Fitting a nanobody to a bacterial DUF3795 domain-containing protein

The site on this bacterial DUF3795 domain-containing protein mixes aromatic and aliphatic side chains with amides and charges, spread over helices and loops. A binder has to cover the oily surfaces while finding partners for the polar groups it cuts off from water.

Target sequence: MKQLIACCGLDCESCDARIATVKNDDELREKTAQKWSAMNNAPEITAATINCMGCRADGVKFAYCSDYCEIRKCVSGKGFNTCGDCDELDSCQIVGAVLQHAPGARENLM

Starting nanobody: QVQLVESGGGSVQAGGSLRLSCVASGDTSQLNTMGWFRQAPGKEREGVAALNRYSGSTYYADSVKGRFTVSLDNAKNTVYLQMNSLKPEDTALYYCAAQLFIPHISEPREDLDYWGQGTQVTVSA

Backbone model:
């Protein structure tokens, strides 16, 4: 159940990339790719790249999450399930920016 | 928790060049997109150039294509804007801005997540 809460507290249950992957919904992949590529100035994000089973779930992960995300690397390296397991959560300079811009994420880690 | 500090602005004559720098400090590990905006007096702020920190992909406004180049030094957390063949219409306050990659937000954010204080560029005819 809580496996769909990401390491950083974002809720993968509501993530369009995961939903599109689980349902194999190519229209949602296209809409998601248009949105994410515009938001991130990243034209390499296309419908073909929108594949993710969730940050902490088994399976494929969106490339940013598997290759670049320092939050996932930190959680994994410390043997935690999420940043909610870390004593440094309230002062953390790695996850703090995400929590600032996605306040529901902090609730999910509690 | 992220600070962006611009430098390199100044006055030049038309046809001249300037290079702007923007140093990011603080919680920079999740910054994905960094770029430059500008605002001339009485006008709305407009995007000039941006770079995806992970992929290296770049964006340029049509008005600056071929004249401006955005680049990144990841080791220094510094994004640059090389401005060549400057025109008086490039006169503006130039801001560095940065955005996190937050894939779960379904609605577009209206502004980027972090902004610098700006550096003035003035181009004389």
């Amino acid at each position: 159940m809580k496996q769909l809460i990401a390491c950083c507290g974002l809720d993968c249950e509501s993530c369009d990339a995961r939903i599109a992957t689980v349902k194999n919904d190519d229209e949602l992949r296209e809409k998601t790719a248009q949105k994410w590529s515009a938001m991130n100035n990243a034209p390499e994000i296309t419908a073909a790249t929108i594949n993710c089973m969730g940050c902490r779930a088994d399976g494929v992960k969106f490339a940013y999450c598997s290759d670049y995300c320092e939050i996932r690397k930190c959680v994994s390296g410390k043997g935690f399930n999420t940043c909610g397991d870390c004593d440094e959560l309230d002062s953390c300079q790695i996850v703090g920016a995400v929590l600032q811009h996605a306040p529901g994420a902090r609730e999910n880690l509690m | 928790q992220v600070q962006l500090v611009e430098s390199g602005g100044g006055s030049v004559q038309a046809g001249g060049s300037l290079r702007l720098s923007c140093v990011a400090s603080g919680d920079t590990s999740q910054l994905n997109t960094m770029g430059w905006f500008r605002q001339a007096p009485g006008k709305e702020r407009e995007g000039v150039a941006a770079l995806n920190r992970y992929s290296g992909s770049t964006y340029y406004a049509d008005s600056v294509k071929g004249r401006f180049t955005v680049s990144l030094d990841n080791a220094k957390n510094t994004v640059y804007l090389q401005m060549n063949s400057l025109k008086p219409e490039d006169t503006a306050l130039y801001y560095c801005a940065a955005q996190l990659f937050i894939p779960h937000i379904s609605e577009p954010r209206e502004d980027l997540d972090y902004w610098g204080q700006g550096t003035q560029v003035t181009v004389s005819a």

All structures and binding outcomes here are predictions, with no measurements behind them. Residues are numbered sequentially along each chain, not by an antibody scheme, and belong to the nanobody unless marked as the target's. Each design is made from, and compared with, the best so far, called the parent.

Would S29G with L31Y tighten or loosen the predicted grip on the target? Neither, likely. These CDR1 edits add backbone freedom and an aromatic ring, but the nanobody cannot be placed reliably on the target with or without them. The starting sequence remains the parent.

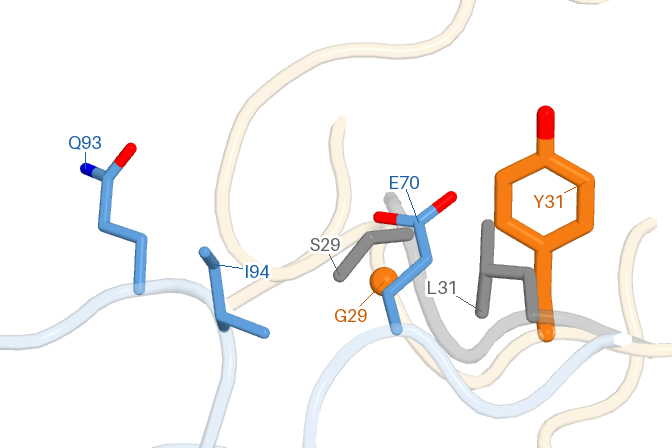
S29G and L31Y near target E70, Q93 and I94, with old side chains in gray, new ones in orange and target residues in blue. The close-ups each come from a single predicted structure, whose polar contacts are dashed; the text goes by what most predictions agree on, which may be fewer bonds.

Is D27Q with H104V an improvement or a regression in predicted binding? An improvement. The nanobody now takes up a defined position. In CDR1, Q27 lies against target Q93, G96 and A97, and its backbone hydrogen-bonds to that glutamine. In CDR3, V104 meets target L10 and C15, nonpolar neighbours that plausibly suit valine. Neither edit can be credited alone, and both are carried forward.

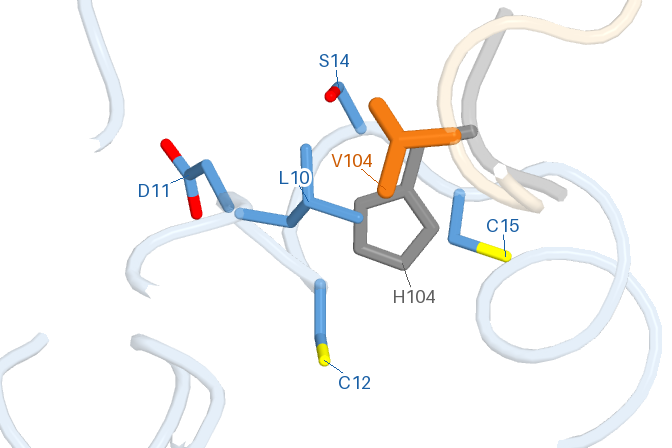
H104V beside target L10, S14 and C15.

What is the expected binding outcome of D113V? Likely much improved over the parent. Neither aspartate nor valine keeps a steady hold on the target from this CDR3 position, so direct contacts do not explain the gain. Elsewhere in the loop, S106 acquires a hydrogen bond to target W36, which may mean that CDR3 settles differently. This design becomes the parent.

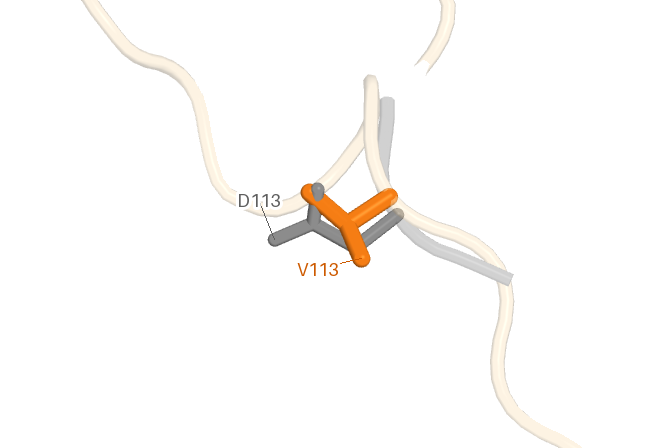
D113V, with no target residue close enough to be drawn.

Would N32S with S106T strengthen or weaken the modelled hold? Probably neither. In CDR1, serine keeps the hydrogen bond that N32 makes to target N40, though both it and T33 stop packing there. T106 still bonds to target D16, and trades the bond to target W36 for contact with target K35. Small polar replacements appear tolerable, but the parent stays.

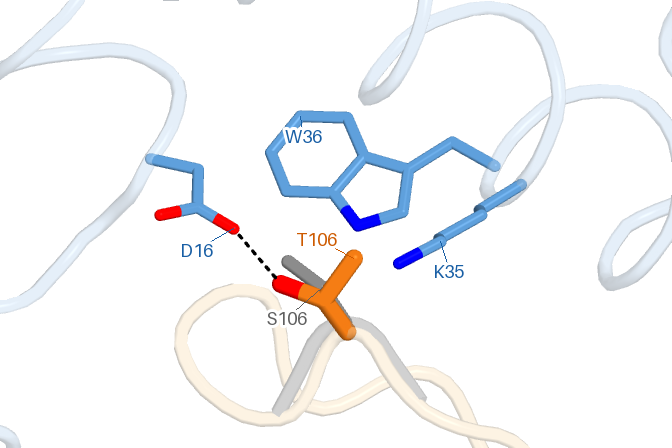
S106T among target D16, K35 and W36.

In predicted binding, is N52H with E107A a step forward or back? A long step back. In CDR2, N52 hydrogen-bonds to the backbone of target N40, whereas the larger histidine bonds to that of target N41. In CDR3, alanine gives up the salt bridge from E107 to target K35, and S106 also loses its bond to target D16. Either edit could be responsible, and both are dropped.

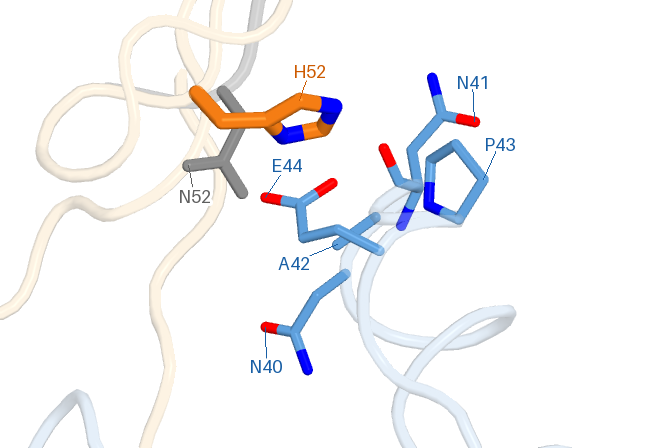
N52H alongside target N40 through E44.

How is E107D with R109Y expected to bind relative to the parent? Likely less well. Aspartate keeps the charge but is one carbon shorter, and only grazes target K35, with no salt bridge. Nearby in CDR3, tyrosine lies against target K35 and M39, abandoning the arginine's bond to the backbone of target H101. S106 loses both its hydrogen bonds too. The new packing apparently fails to repay these polar losses.

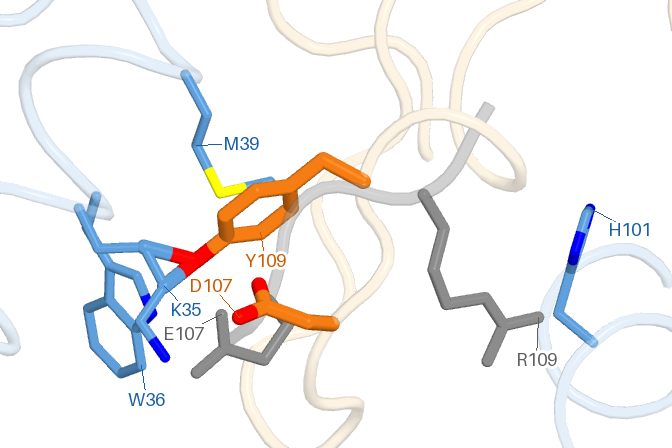
E107D and R109Y with target K35, W36, M39 and H101.

Would S29A tighten or loosen the computed grip? Most likely neither. Alanine still rests against target E70 and I94, but lacks the hydroxyl that bonds to the latter's backbone. That bond seems worth little, perhaps because water serves both partners about as well. The parent keeps serine.

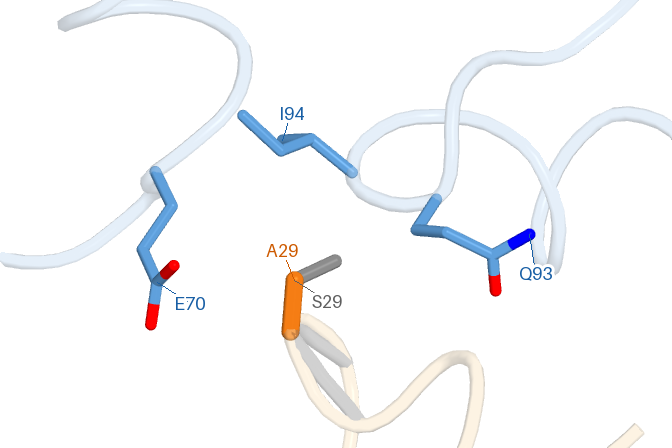
S29A next to target E70, Q93 and I94.

Is Y54L with Y114T a gain or a loss for predicted binding? A loss. In CDR2, leucine still touches target Y64 and Y68, though it may fit their rings less well than another aromatic would. At the end of CDR3, the short threonine loses the hydrogen bond from Y114 to target H101. The two effects cannot be separated here.

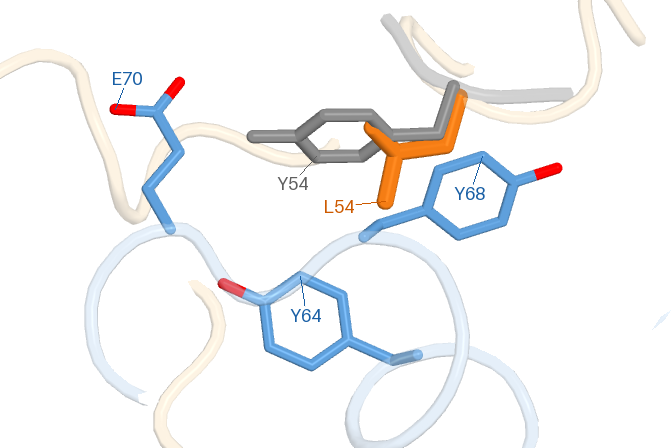
Y54L beside target Y64, Y68 and E70.

What binding outcome is expected from N52D with F101P? Likely severe impairment. No reliable bound arrangement remains. In the parent, F101 of CDR3 nestles among target W36, N40, F62 and Y64, a largely aromatic patch. Proline removes the phenyl ring and constrains the backbone, while aspartate puts a charge where N52 bonds to the backbone of target N40. Either could upset the interface.

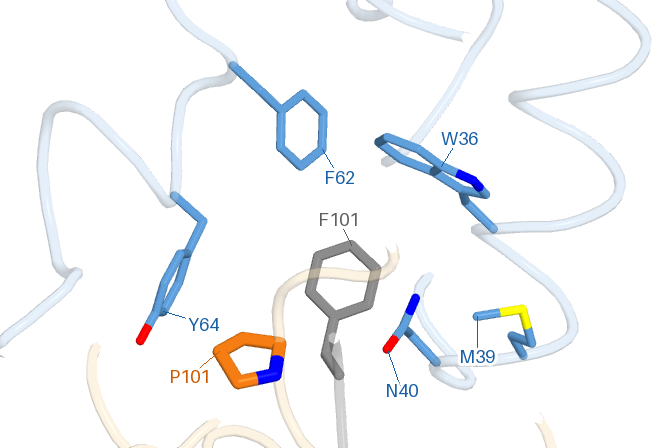
F101P with target W36, M39, N40, F62 and Y64.

Would T33S with Y54F make the predicted grip tighter or looser? Tighter. In CDR1, serine stays against target N40 but drops the threonine's bond to its backbone. Phenylalanine sheds a hydroxyl while keeping a ring against target Y64 and Y68. These contacts offer no clear reason for the gain. Both edits pass into the new parent.

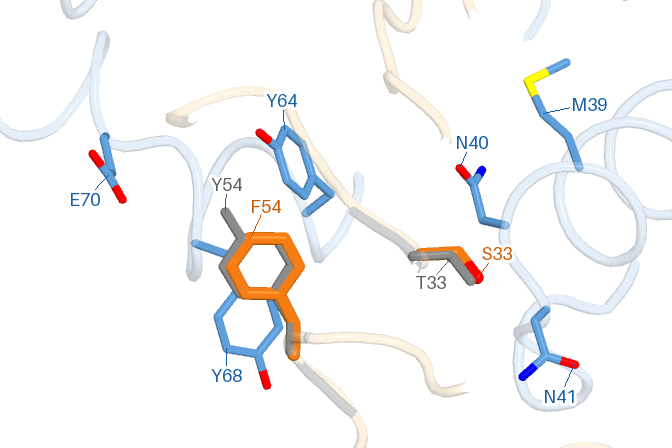
T33S and Y54F near target N40, Y64 and Y68.

Is F54Y with Q99I an improvement or a regression in modelled binding? A regression. The restored tyrosine meets target Y64 and Y68, as phenylalanine does. In CDR3, Q99 lies against target M39, which the shorter, branched isoleucine hardly reaches. That lost contact is a plausible cause, although this pair alone cannot establish it.

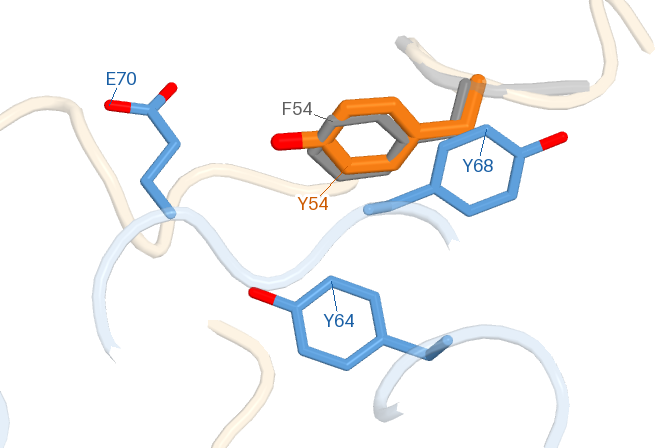
F54Y beside target Y64, Y68 and E70.

What is the expected effect of F101Y with S106H on binding? Likely a large decline. The nanobody no longer has a dependable placement. Tyrosine adds a hydroxyl that the patch around target W36 and F62 may not accommodate, and histidine puts a bulky ring where serine bonds to target D16 and W36. Crowding at either spot is possible.

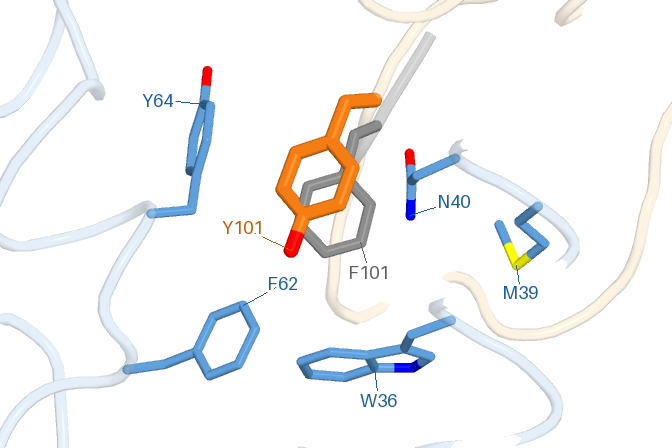
F101Y among target W36, N40, F62 and Y64.

Would G26V firm up or loosen the predicted hold? Loosen it. This CDR1 valine makes fuller contact with target Q93 than glycine does, and S29 gains hydrogen bonds. However, Q27 loses its packing against target Q93 and G96, and framework Q1 loses its bond to target Q100. Glycine may permit a loop shape that a branched side chain disturbs.

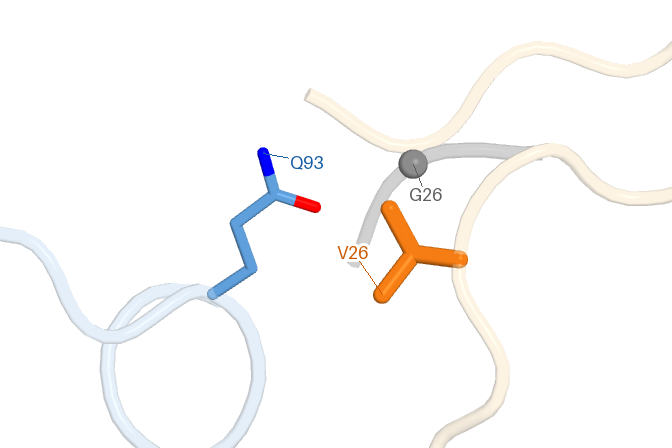
G26V next to target Q93.

For computed binding, is L100E with S106E an advance or a setback? A setback. In CDR3, E100 replaces the leucine's packing against target H101 with a hydrogen bond. E106 forms a salt bridge with target K35, but loses the bond to target W36 and sits close to the negative charge of target D16. Repulsion and the cost of stripping water from two carboxylates may outweigh the new contacts.

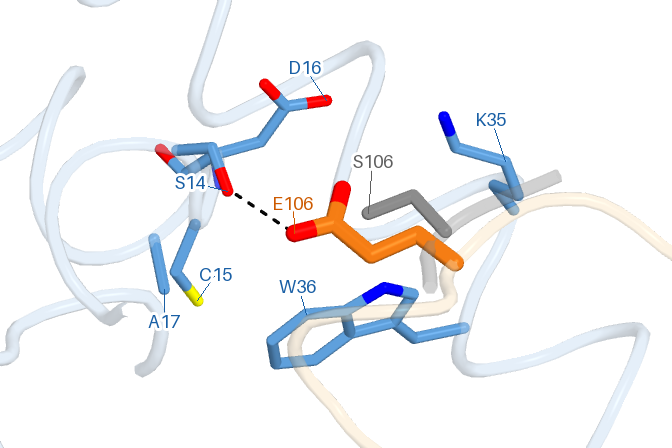
S106E among target D16, K35 and W36.

What binding outcome is expected from S29A, now that the parent carries S33 and F54? Likely comparable to the parent. Once more, contact with target E70 and I94 survives while the hydrogen bond disappears, which supports the view that this hydroxyl is dispensable. The edit is not kept.

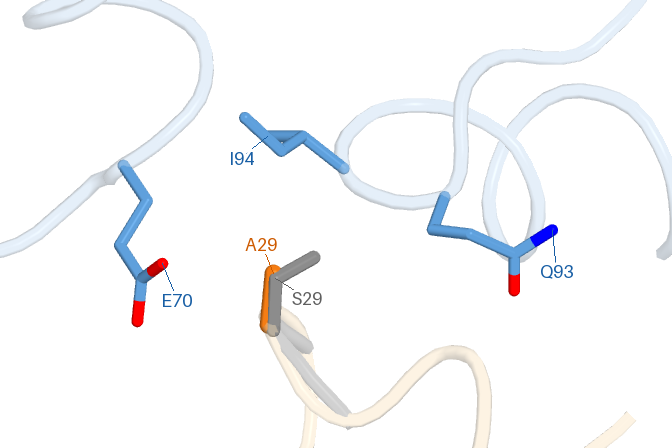
S29A with target E70, Q93 and I94.

Would S29A together with F54Y tighten or loosen the modelled grip? Neither, likely. Both positions keep their packing partners, and alanine again forgoes the bond to target I94. Since S29A alone changes little, the hydroxyl at position 54 seems to matter little too. By inference, Q99I and T33S are the likelier causes of the earlier loss and gain involving that position. The parent is unchanged.

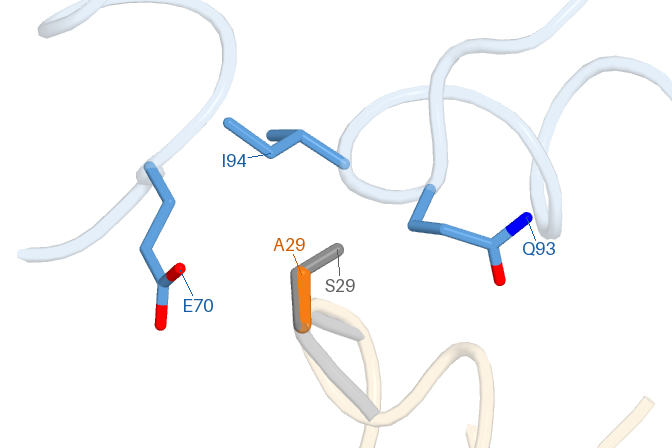
S29A near target E70, Q93 and I94.

Is N52Q with P108L an improvement or a regression in predicted binding? A large regression. The longer glutamine bonds to the backbones of target N40 and N41, and in CDR3 leucine settles against target M39, which proline only brushes. Yet Q30, N32 and S57 lose their packing against target A97, N40 and P43, respectively. Extra length at position 52 or the loss of proline's rigidity may shift the loops.

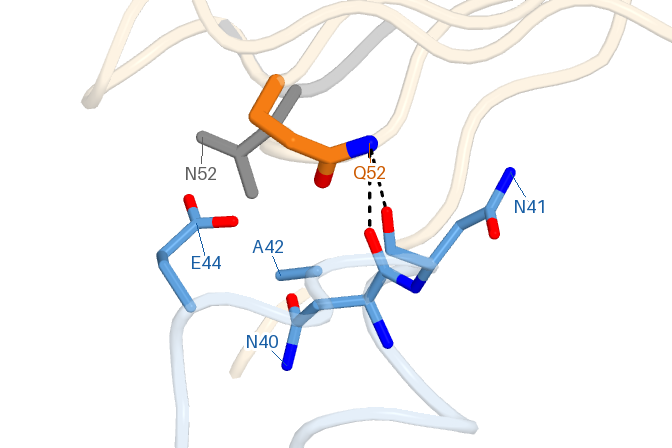
N52Q alongside target N40, N41, A42 and E44.

The best design overall carries D27Q, T33S, Y54F, H104V and D113V. It has a confidently modelled interface and is predicted to bind far better than the starting nanobody.

Final sequence: QVQLVESGGGSVQAGGSLRLSCVASGQTSQLNSMGWFRQAPGKEREGVAALNRFSGSTYYADSVKGRFTVSLDNAKNTVYLQMNSLKPEDTALYYCAAQLFIPVISEPREDLVYWGQGTQVTVSA

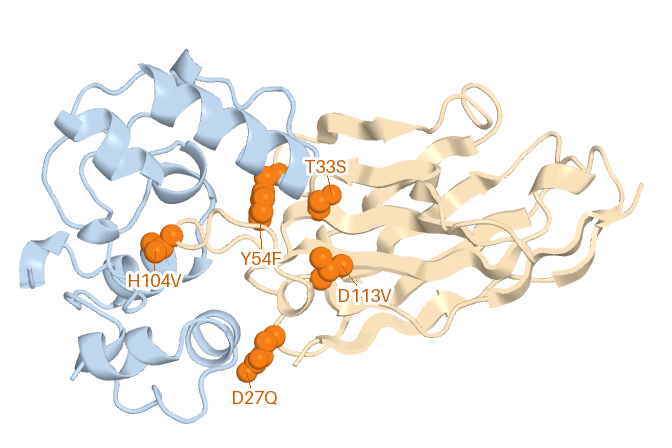
The final complex, with the target in pale blue, the nanobody in pale orange and side chains that differ from the start as orange spheres.

For this target, the predictions favor a CDR3 with a nonpolar centre: phenylalanine at 101 against target W36, F62 and Y64, and aliphatic residues at 102 and 104 by target L10. Around it they favor a small hydroxyl side chain at 106 for target D16, a glutamate at 107 long enough to reach target K35, and hydrogen bonds from R109, D111 and Y114 to target H101. Valine in place of aspartate at 113 is the clearest single gain, despite making no steady contact.

In the other loops, the favored design has glutamine at 27 by target Q93, small polar residues at 32 and 33 and asparagine at 52 around target N40, and an aromatic ring at 54 against target Y64 and Y68. Position 29 accepts serine or alanine. The predictions argue against valine at 26 and, mostly on the evidence of paired edits, against replacing N52, Q99 or F101, shortening E107, or putting bulk or negative charge at 106. A new contact is best judged together with the neighbouring contacts it displaces.